The target is a core-binding (CB) domain-containing protein from Cyanophyceae: MSEFEKEVAKIEKYNQPLLDGFKVWLEKANLSAKTIKMHITNIEFFAEYLVYYEPLQKLDEADEQDVSSFLIDWFPRKALWASESSTKSYMTSFKKFFSYMVETDKISPDIEAEVKDTLKEYKDDFLDAVSE

The starting design is an 89-residue minibinder: SKSNDENYTPEEAEHLFEFMLYFLKRHDKELAKELLKFPGMSKEEKLKFAVEFHKKFHKKVKDDPDASEMAHVLAEDSLSVLKFIAENQ

The site has two adjoining patches. Binder helix 1 lies along target F4, V8 and A9, bordered by the acidic E5, E12 and E54. Binder helix 4 covers the target's aromatic F45, W74 and W81, beside the basic R77 and K78. Target Y52 sits between the patches and touches both helices. All structures and binding outcomes here are computational predictions, not measurements.

## Design 1: E18->F

E18->F, in helix 1, is predicted to diminish binding sharply. The glutamate rests against target F4, seemingly a good partner for another ring, yet the variant has no reliable bound pose. The contacts do not explain why.

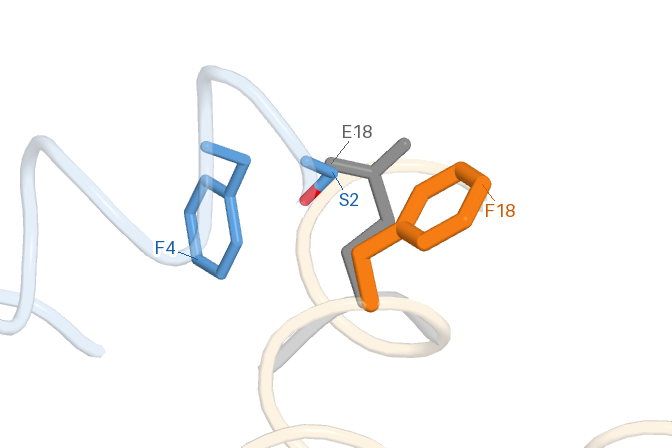
E18->F overlaid on the starting pose, with the old side chain gray, the new one orange, and target S2 and F4 blue. These views use one predicted model apiece and draw its polar contacts as dashes; the text follows the consensus of the predictions, so the two can differ.

## Design 2: L16->W and Y22->N

With L16->W and Y22->N in helix 1, predicted affinity decreases greatly. Binder L16 touches target Y52, while binder Y22 covers target E5, V8 and A9 and hydrogen-bonds to E12. No convincing complex forms; tryptophan may be too bulky, asparagine too small, or both.

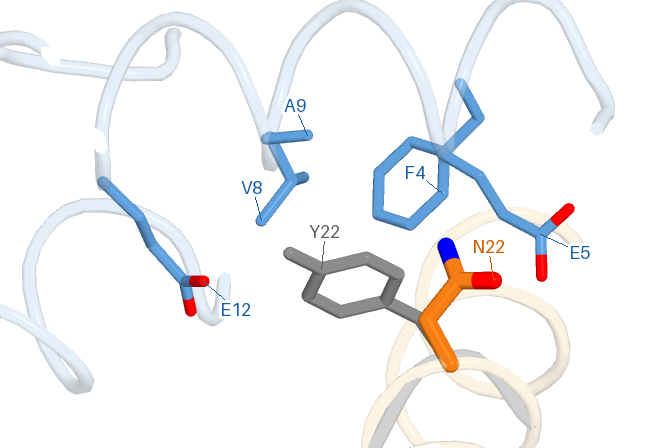
Y22->N on the starting pose, near target E5, V8, A9 and E12.

## Design 3: S3->D and D77->W

The predicted effect of S3->D with D77->W is strongly negative. Binder loop residue S3 only grazes target R77, whereas D77 in helix 4 hydrogen-bonds to target Y52 and pairs with K78. Tryptophan cannot keep that salt bridge, but with two edits and an uncertain pose, the cause stays open.

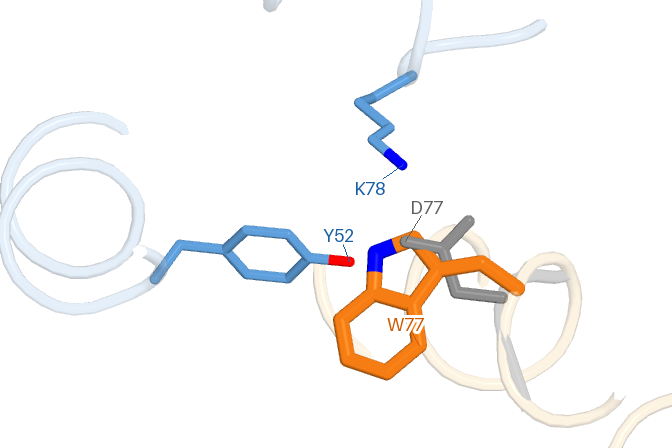
D77->W on the starting pose, beside target Y52 and K78.

## Design 4: V73->Y

V73->Y, in helix 4, is expected to give a much weaker binder. The valine nestles among target F45, Y52, W74 and K78. Tyrosine probably overfills this space, and the variant finds no dependable placement.

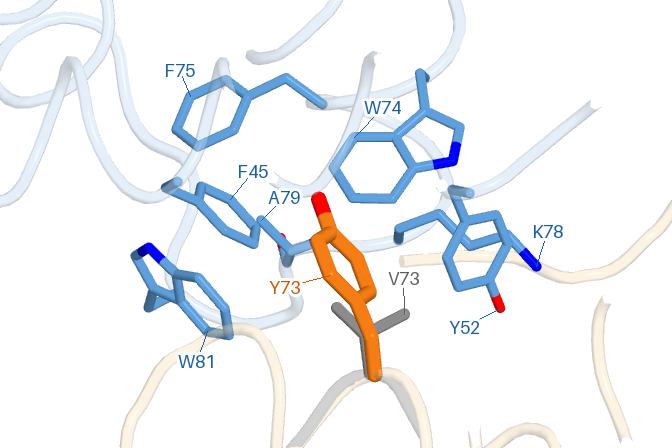
V73->Y on the starting pose, among target F45, Y52, W74 and K78.

## Design 5: N4->D and E18->Y

Combining N4->D with E18->Y decreases predicted affinity steeply, so the starting design remains the incumbent. Binder N4, in a loop, has no lasting target contact, and binder E18 touches target F4. The pose becomes uncertain, and neither edit can be singled out.

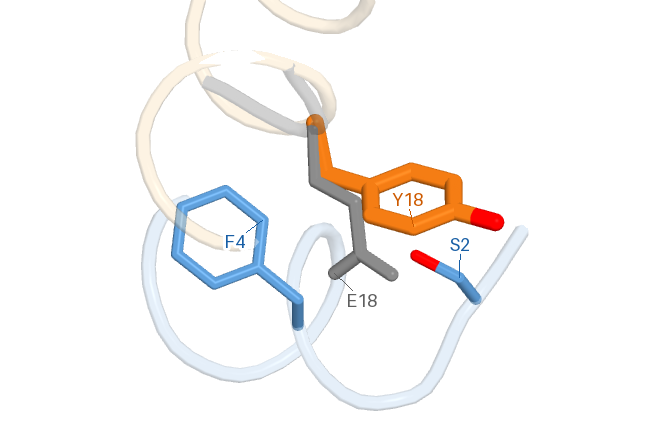
E18->Y on the starting pose, beside target S2 and F4.

## Design 6: E69->P

E69->P, in helix 4, is predicted to boost binding greatly, and this design becomes the incumbent. Proline keeps the glutamate's contacts with target F45 and W81 and adds T41. A compact, uncharged ring plausibly suits this aromatic surface better than a carboxylate, and may also steady the backbone.

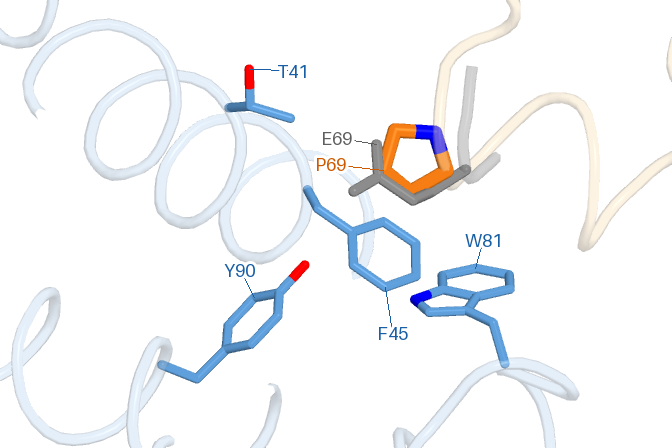
E69->P with target T41, F45, W81 and Y90.

## Design 7: E11->R

Predicted affinity increases with E11->R, in helix 1, and the edit is carried forward. The glutamate has no stable partner, but arginine lies against target F4 and forms a salt bridge with E54, so matching charges probably helps. Elsewhere, binder E6 gains a hydrogen bond to target Y53, and binder E14 meets target F4 as binder F19 leaves it.

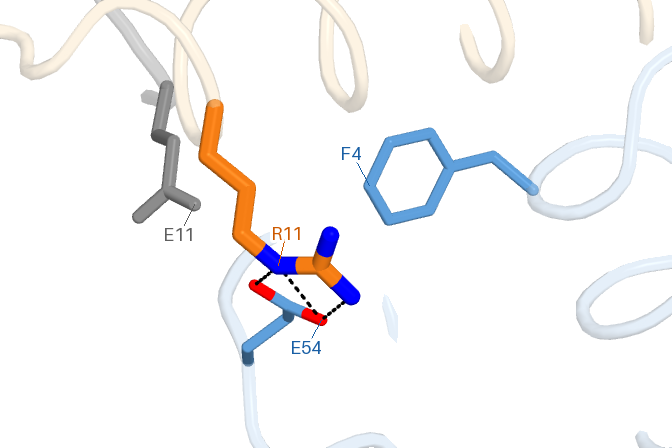
E11->R with target F4 and E54.

## Design 8: D77->Y

D77->Y has a negative predicted effect. Tyrosine leans on target K78 and hydrogen-bonds to the backbone of target R77. This apparently does not repay the loss of the aspartate's salt bridge to K78 and hydrogen bond to target Y52.

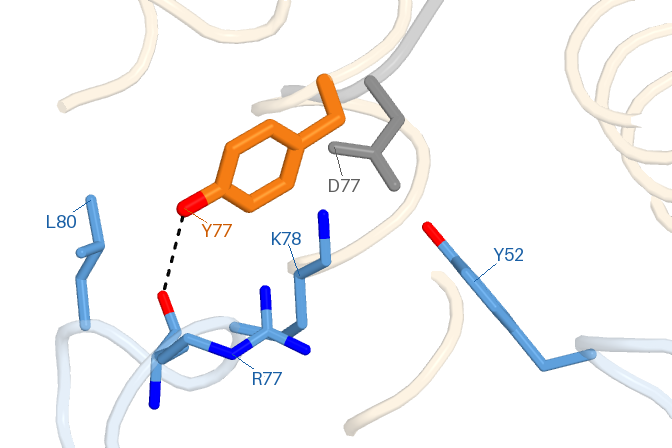
D77->Y with target Y52, R77, K78 and L80.

## Design 9: R26->A and L74->Y

The design carrying R26->A and L74->Y is expected to be a far weaker binder, with no well-defined pose. Alanine removes helix 1's salt bridge to target E12, while tyrosine enlarges a helix 4 side chain already touching target Y52. Either lost charge pairing or crowding could be responsible.

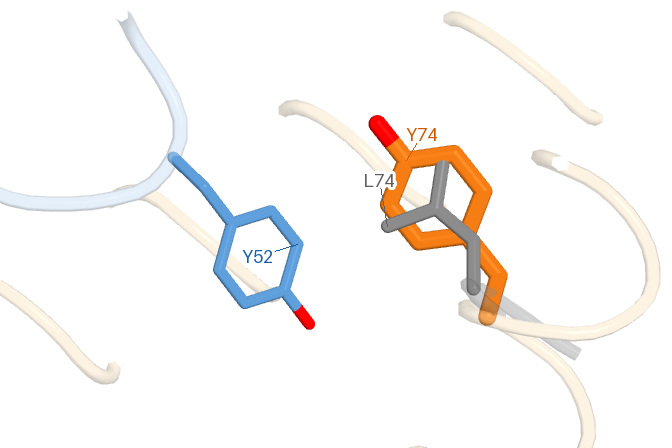
L74->Y beside target Y52.

## Design 10: L16->G

L16->G is predicted to diminish binding. Leucine sits against target Y52, and glycine has no side chain to replace that contact. Its flexibility may also loosen helix 1, where binder R11 loses its packing against target F4 and E54.

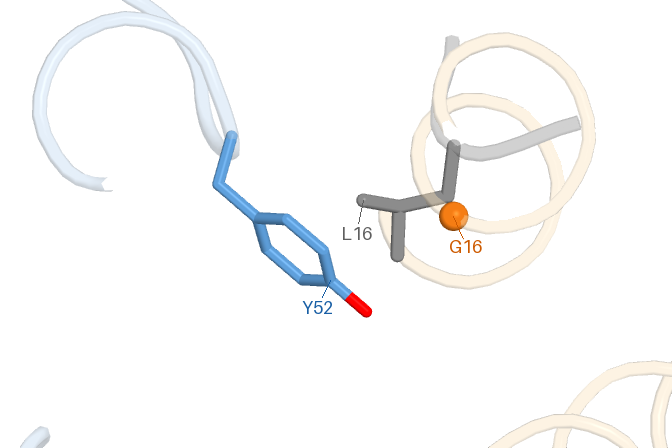
L16->G beside target Y52.

## Design 11: Y22->H

Y22->H leaves predicted affinity essentially unchanged, and the incumbent stays. Like tyrosine, histidine covers target E5, V8, A9 and E12 and hydrogen-bonds to E12. A smaller polar ring seems able to do the same job.

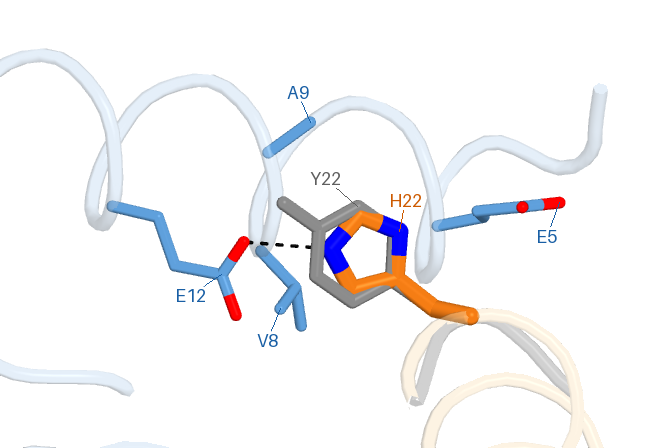
Y22->H with target E5, V8, A9 and E12.

## Design 12: N4->P

The predicted effect of N4->P is neutral, and the edit is not kept. This loop position merely trades a glancing contact with target K78 for one with R77. Binder E6 loses its links to target Y53, R77 and K78 at no evident cost, which suggests they are not essential.

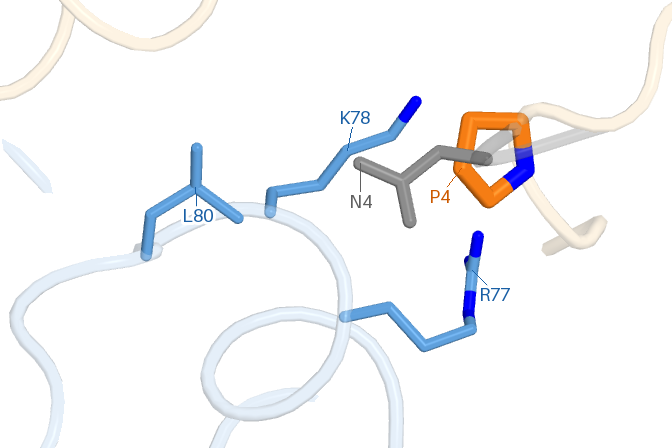
N4->P near target R77, K78 and L80.

## Design 13: H15->E

With H15->E, in helix 1, predicted affinity decreases sharply. Histidine fits against target F4 and L56 and hydrogen-bonds to the backbone of V51. Glutamate keeps F4 but bonds to the backbone of target E54 instead, bringing two negative side chains together. Repulsion and the lost histidine contacts probably both matter.

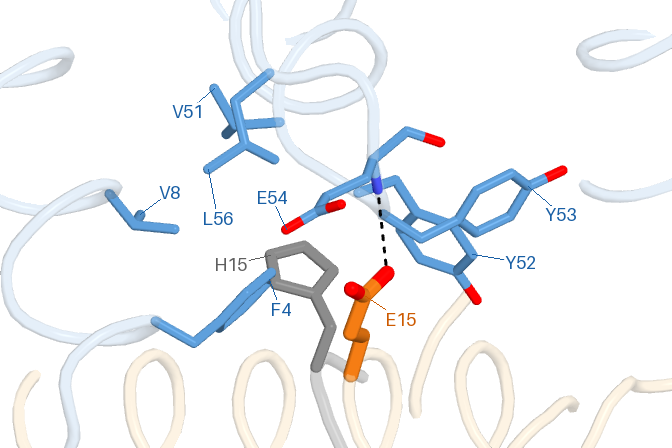
H15->E with target F4, V51, E54 and L56.

## Design 14: R11->F

R11->F is expected to make a weaker binder. Phenylalanine still touches target E54, but it cannot form the salt bridge and no longer contacts target F4. The position appears to need more than bulk.

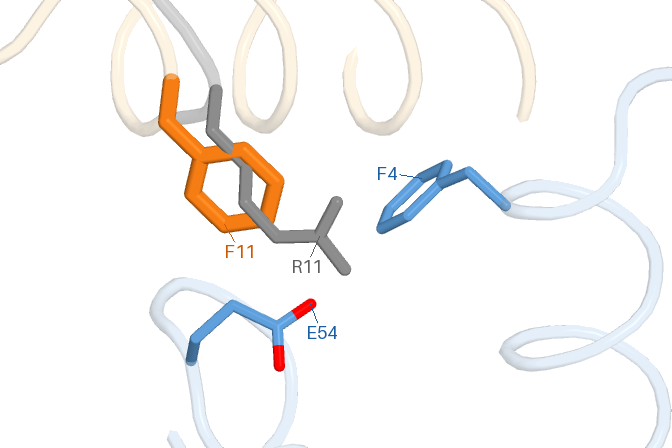
R11->F with target F4 and E54.

## Design 15: E18->Y and Y22->H

Together, E18->Y and Y22->H are predicted to boost binding, and both enter the incumbent. Binder E18 contacts target S2 and F4 but lies near the like-charged E5; tyrosine packs against all three without that repulsion. Binder H22 keeps the hydrogen bond to target E12 and gives up target E5, which binder L21 now touches.

Since Y22->H alone is neutral, Y18 probably supplies the gain, perhaps with help from H22. The contrast with designs 1 and 5 suggests that a ring at position 18 depends on the surrounding sequence.

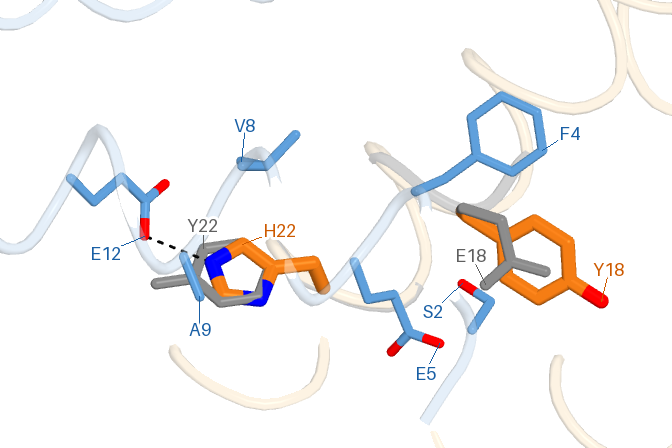
E18->Y and Y22->H with target S2, F4, E5, V8, A9 and E12.

## Design 16: E6->D and Y18->L

For E6->D with Y18->L, the predicted effect is negative. In the binder's loop, the shorter aspartate loses the hydrogen bond to target Y53 and the salt bridges to R77 and K78. Leucine retains target S2 and F4 but misses E5. Both edits shorten a side chain, and their effects cannot be separated.

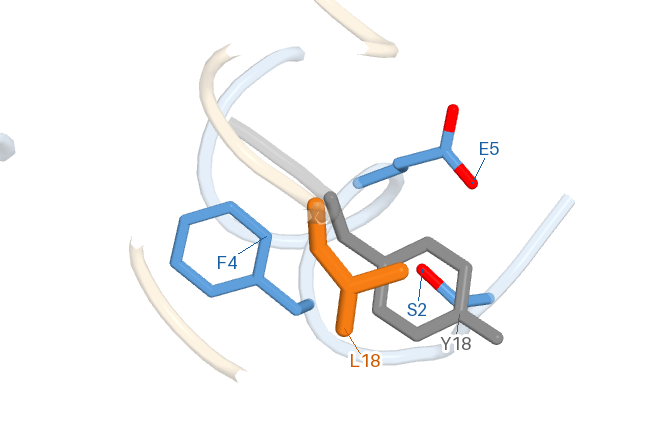
Y18->L with target S2, F4 and E5.

## Design 17: H15->L

H15->L is predicted to diminish binding greatly. In the incumbent, histidine touches target F4 and L56 and hydrogen-bonds to the backbone of V51 and Y52. Leucine only rests against target F4 and E54. With both an acidic and a nonpolar replacement faring badly, histidine's particular fit and hydrogen bonding look important.

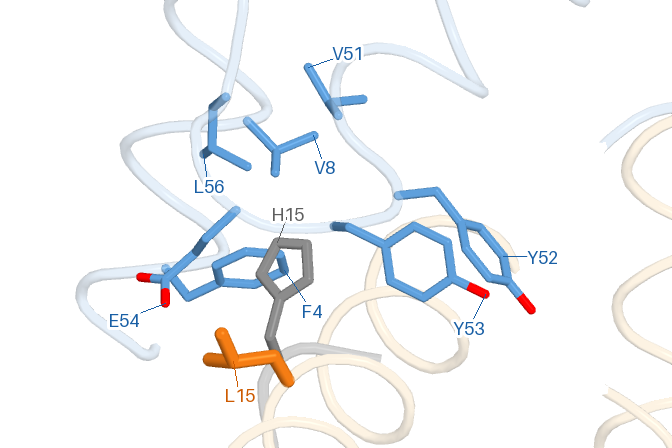
H15->L with target F4, V51, Y52, E54 and L56.

## Design 18: P69->K and V73->M

Predicted affinity decreases steeply with P69->K and V73->M. Lysine keeps target F45 and W81 but loses T41, while methionine touches the same four target residues as valine. A charge on the aromatic patch or a crowded pocket could explain this, though neither edit is tested alone.

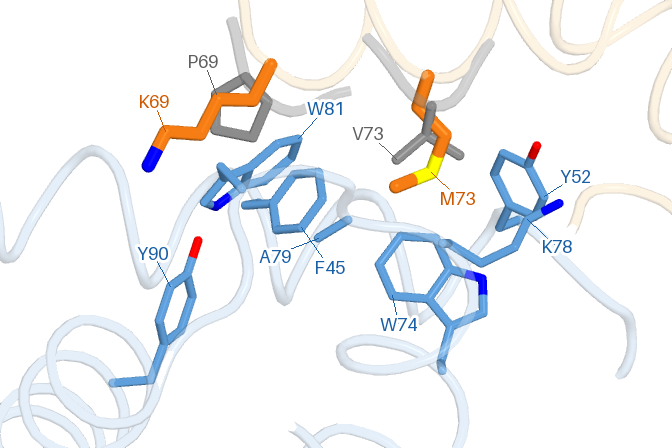
P69->K and V73->M with target F45, Y52, W74, K78 and W81.

## Design 19: K2->D and R11->K

K2->D with R11->K is expected to yield a weaker binder. Binder loop position 2 has no persistent target contact before or after. Lysine at 11 preserves the salt bridge to target E54 but loses F4. Arginine's flat guanidinium group may pack better there, although the charge reversal at position 2 could also contribute.

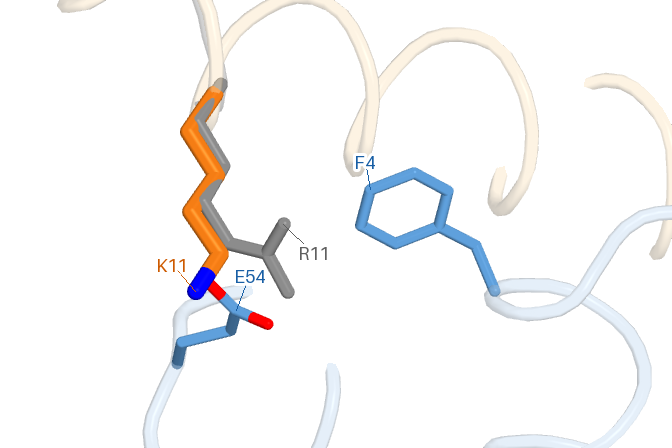
R11->K with target F4 and E54.

## What the target favors

Design 15 ranks best overall, with E11->R, E18->Y, Y22->H and E69->P relative to the start. Its interface is confidently modelled, and it is expected to be a much stronger binder than the starting design.

Its sequence is: SKSNDENYTPREAEHLFYFMLHFLKRHDKELAKELLKFPGMSKEEKLKFAVEFHKKFHKKVKDDPDASPMAHVLAEDSLSVLKFIAENQ

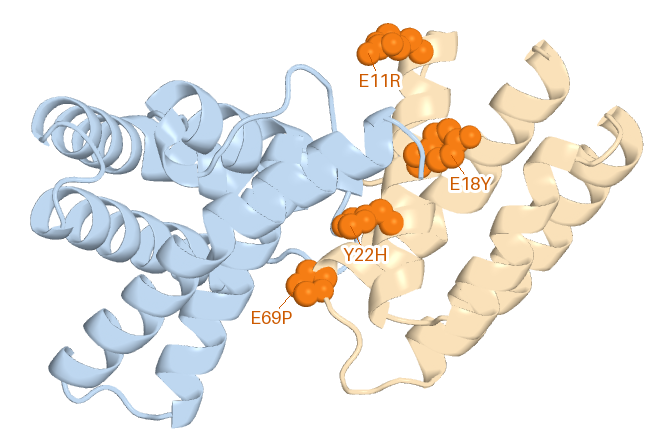
The final complex, with the target pale blue, the binder pale orange and side chains that differ from the start as orange spheres.

On binder helix 1, the predictions favor histidine at 15, bonding to the backbone of target V51 and Y52, and the hydrophobic L16 and F19 against that same tyrosine. Binder R11, K25 and R26 answer the acidic target E54, E5 and E12, respectively. Position 22 accepts tyrosine or histidine as a hydrogen-bonding ring, while tyrosine at 18 is favored only in the setting that includes binder R11, H22 and P69.

On helix 4, they favor compact nonpolar side chains, P69 and V73, which join binder M70 on the target's aromatic patch. Aspartate at 77 ties that helix to target Y52 and K78.

The predictions argue against replacing binder H15, stripping the side chain from 16, putting tyrosine at 73 or 77, or putting glutamate at 69. Tight spots appear to need small side chains, and the charged rim is best met with opposite charges.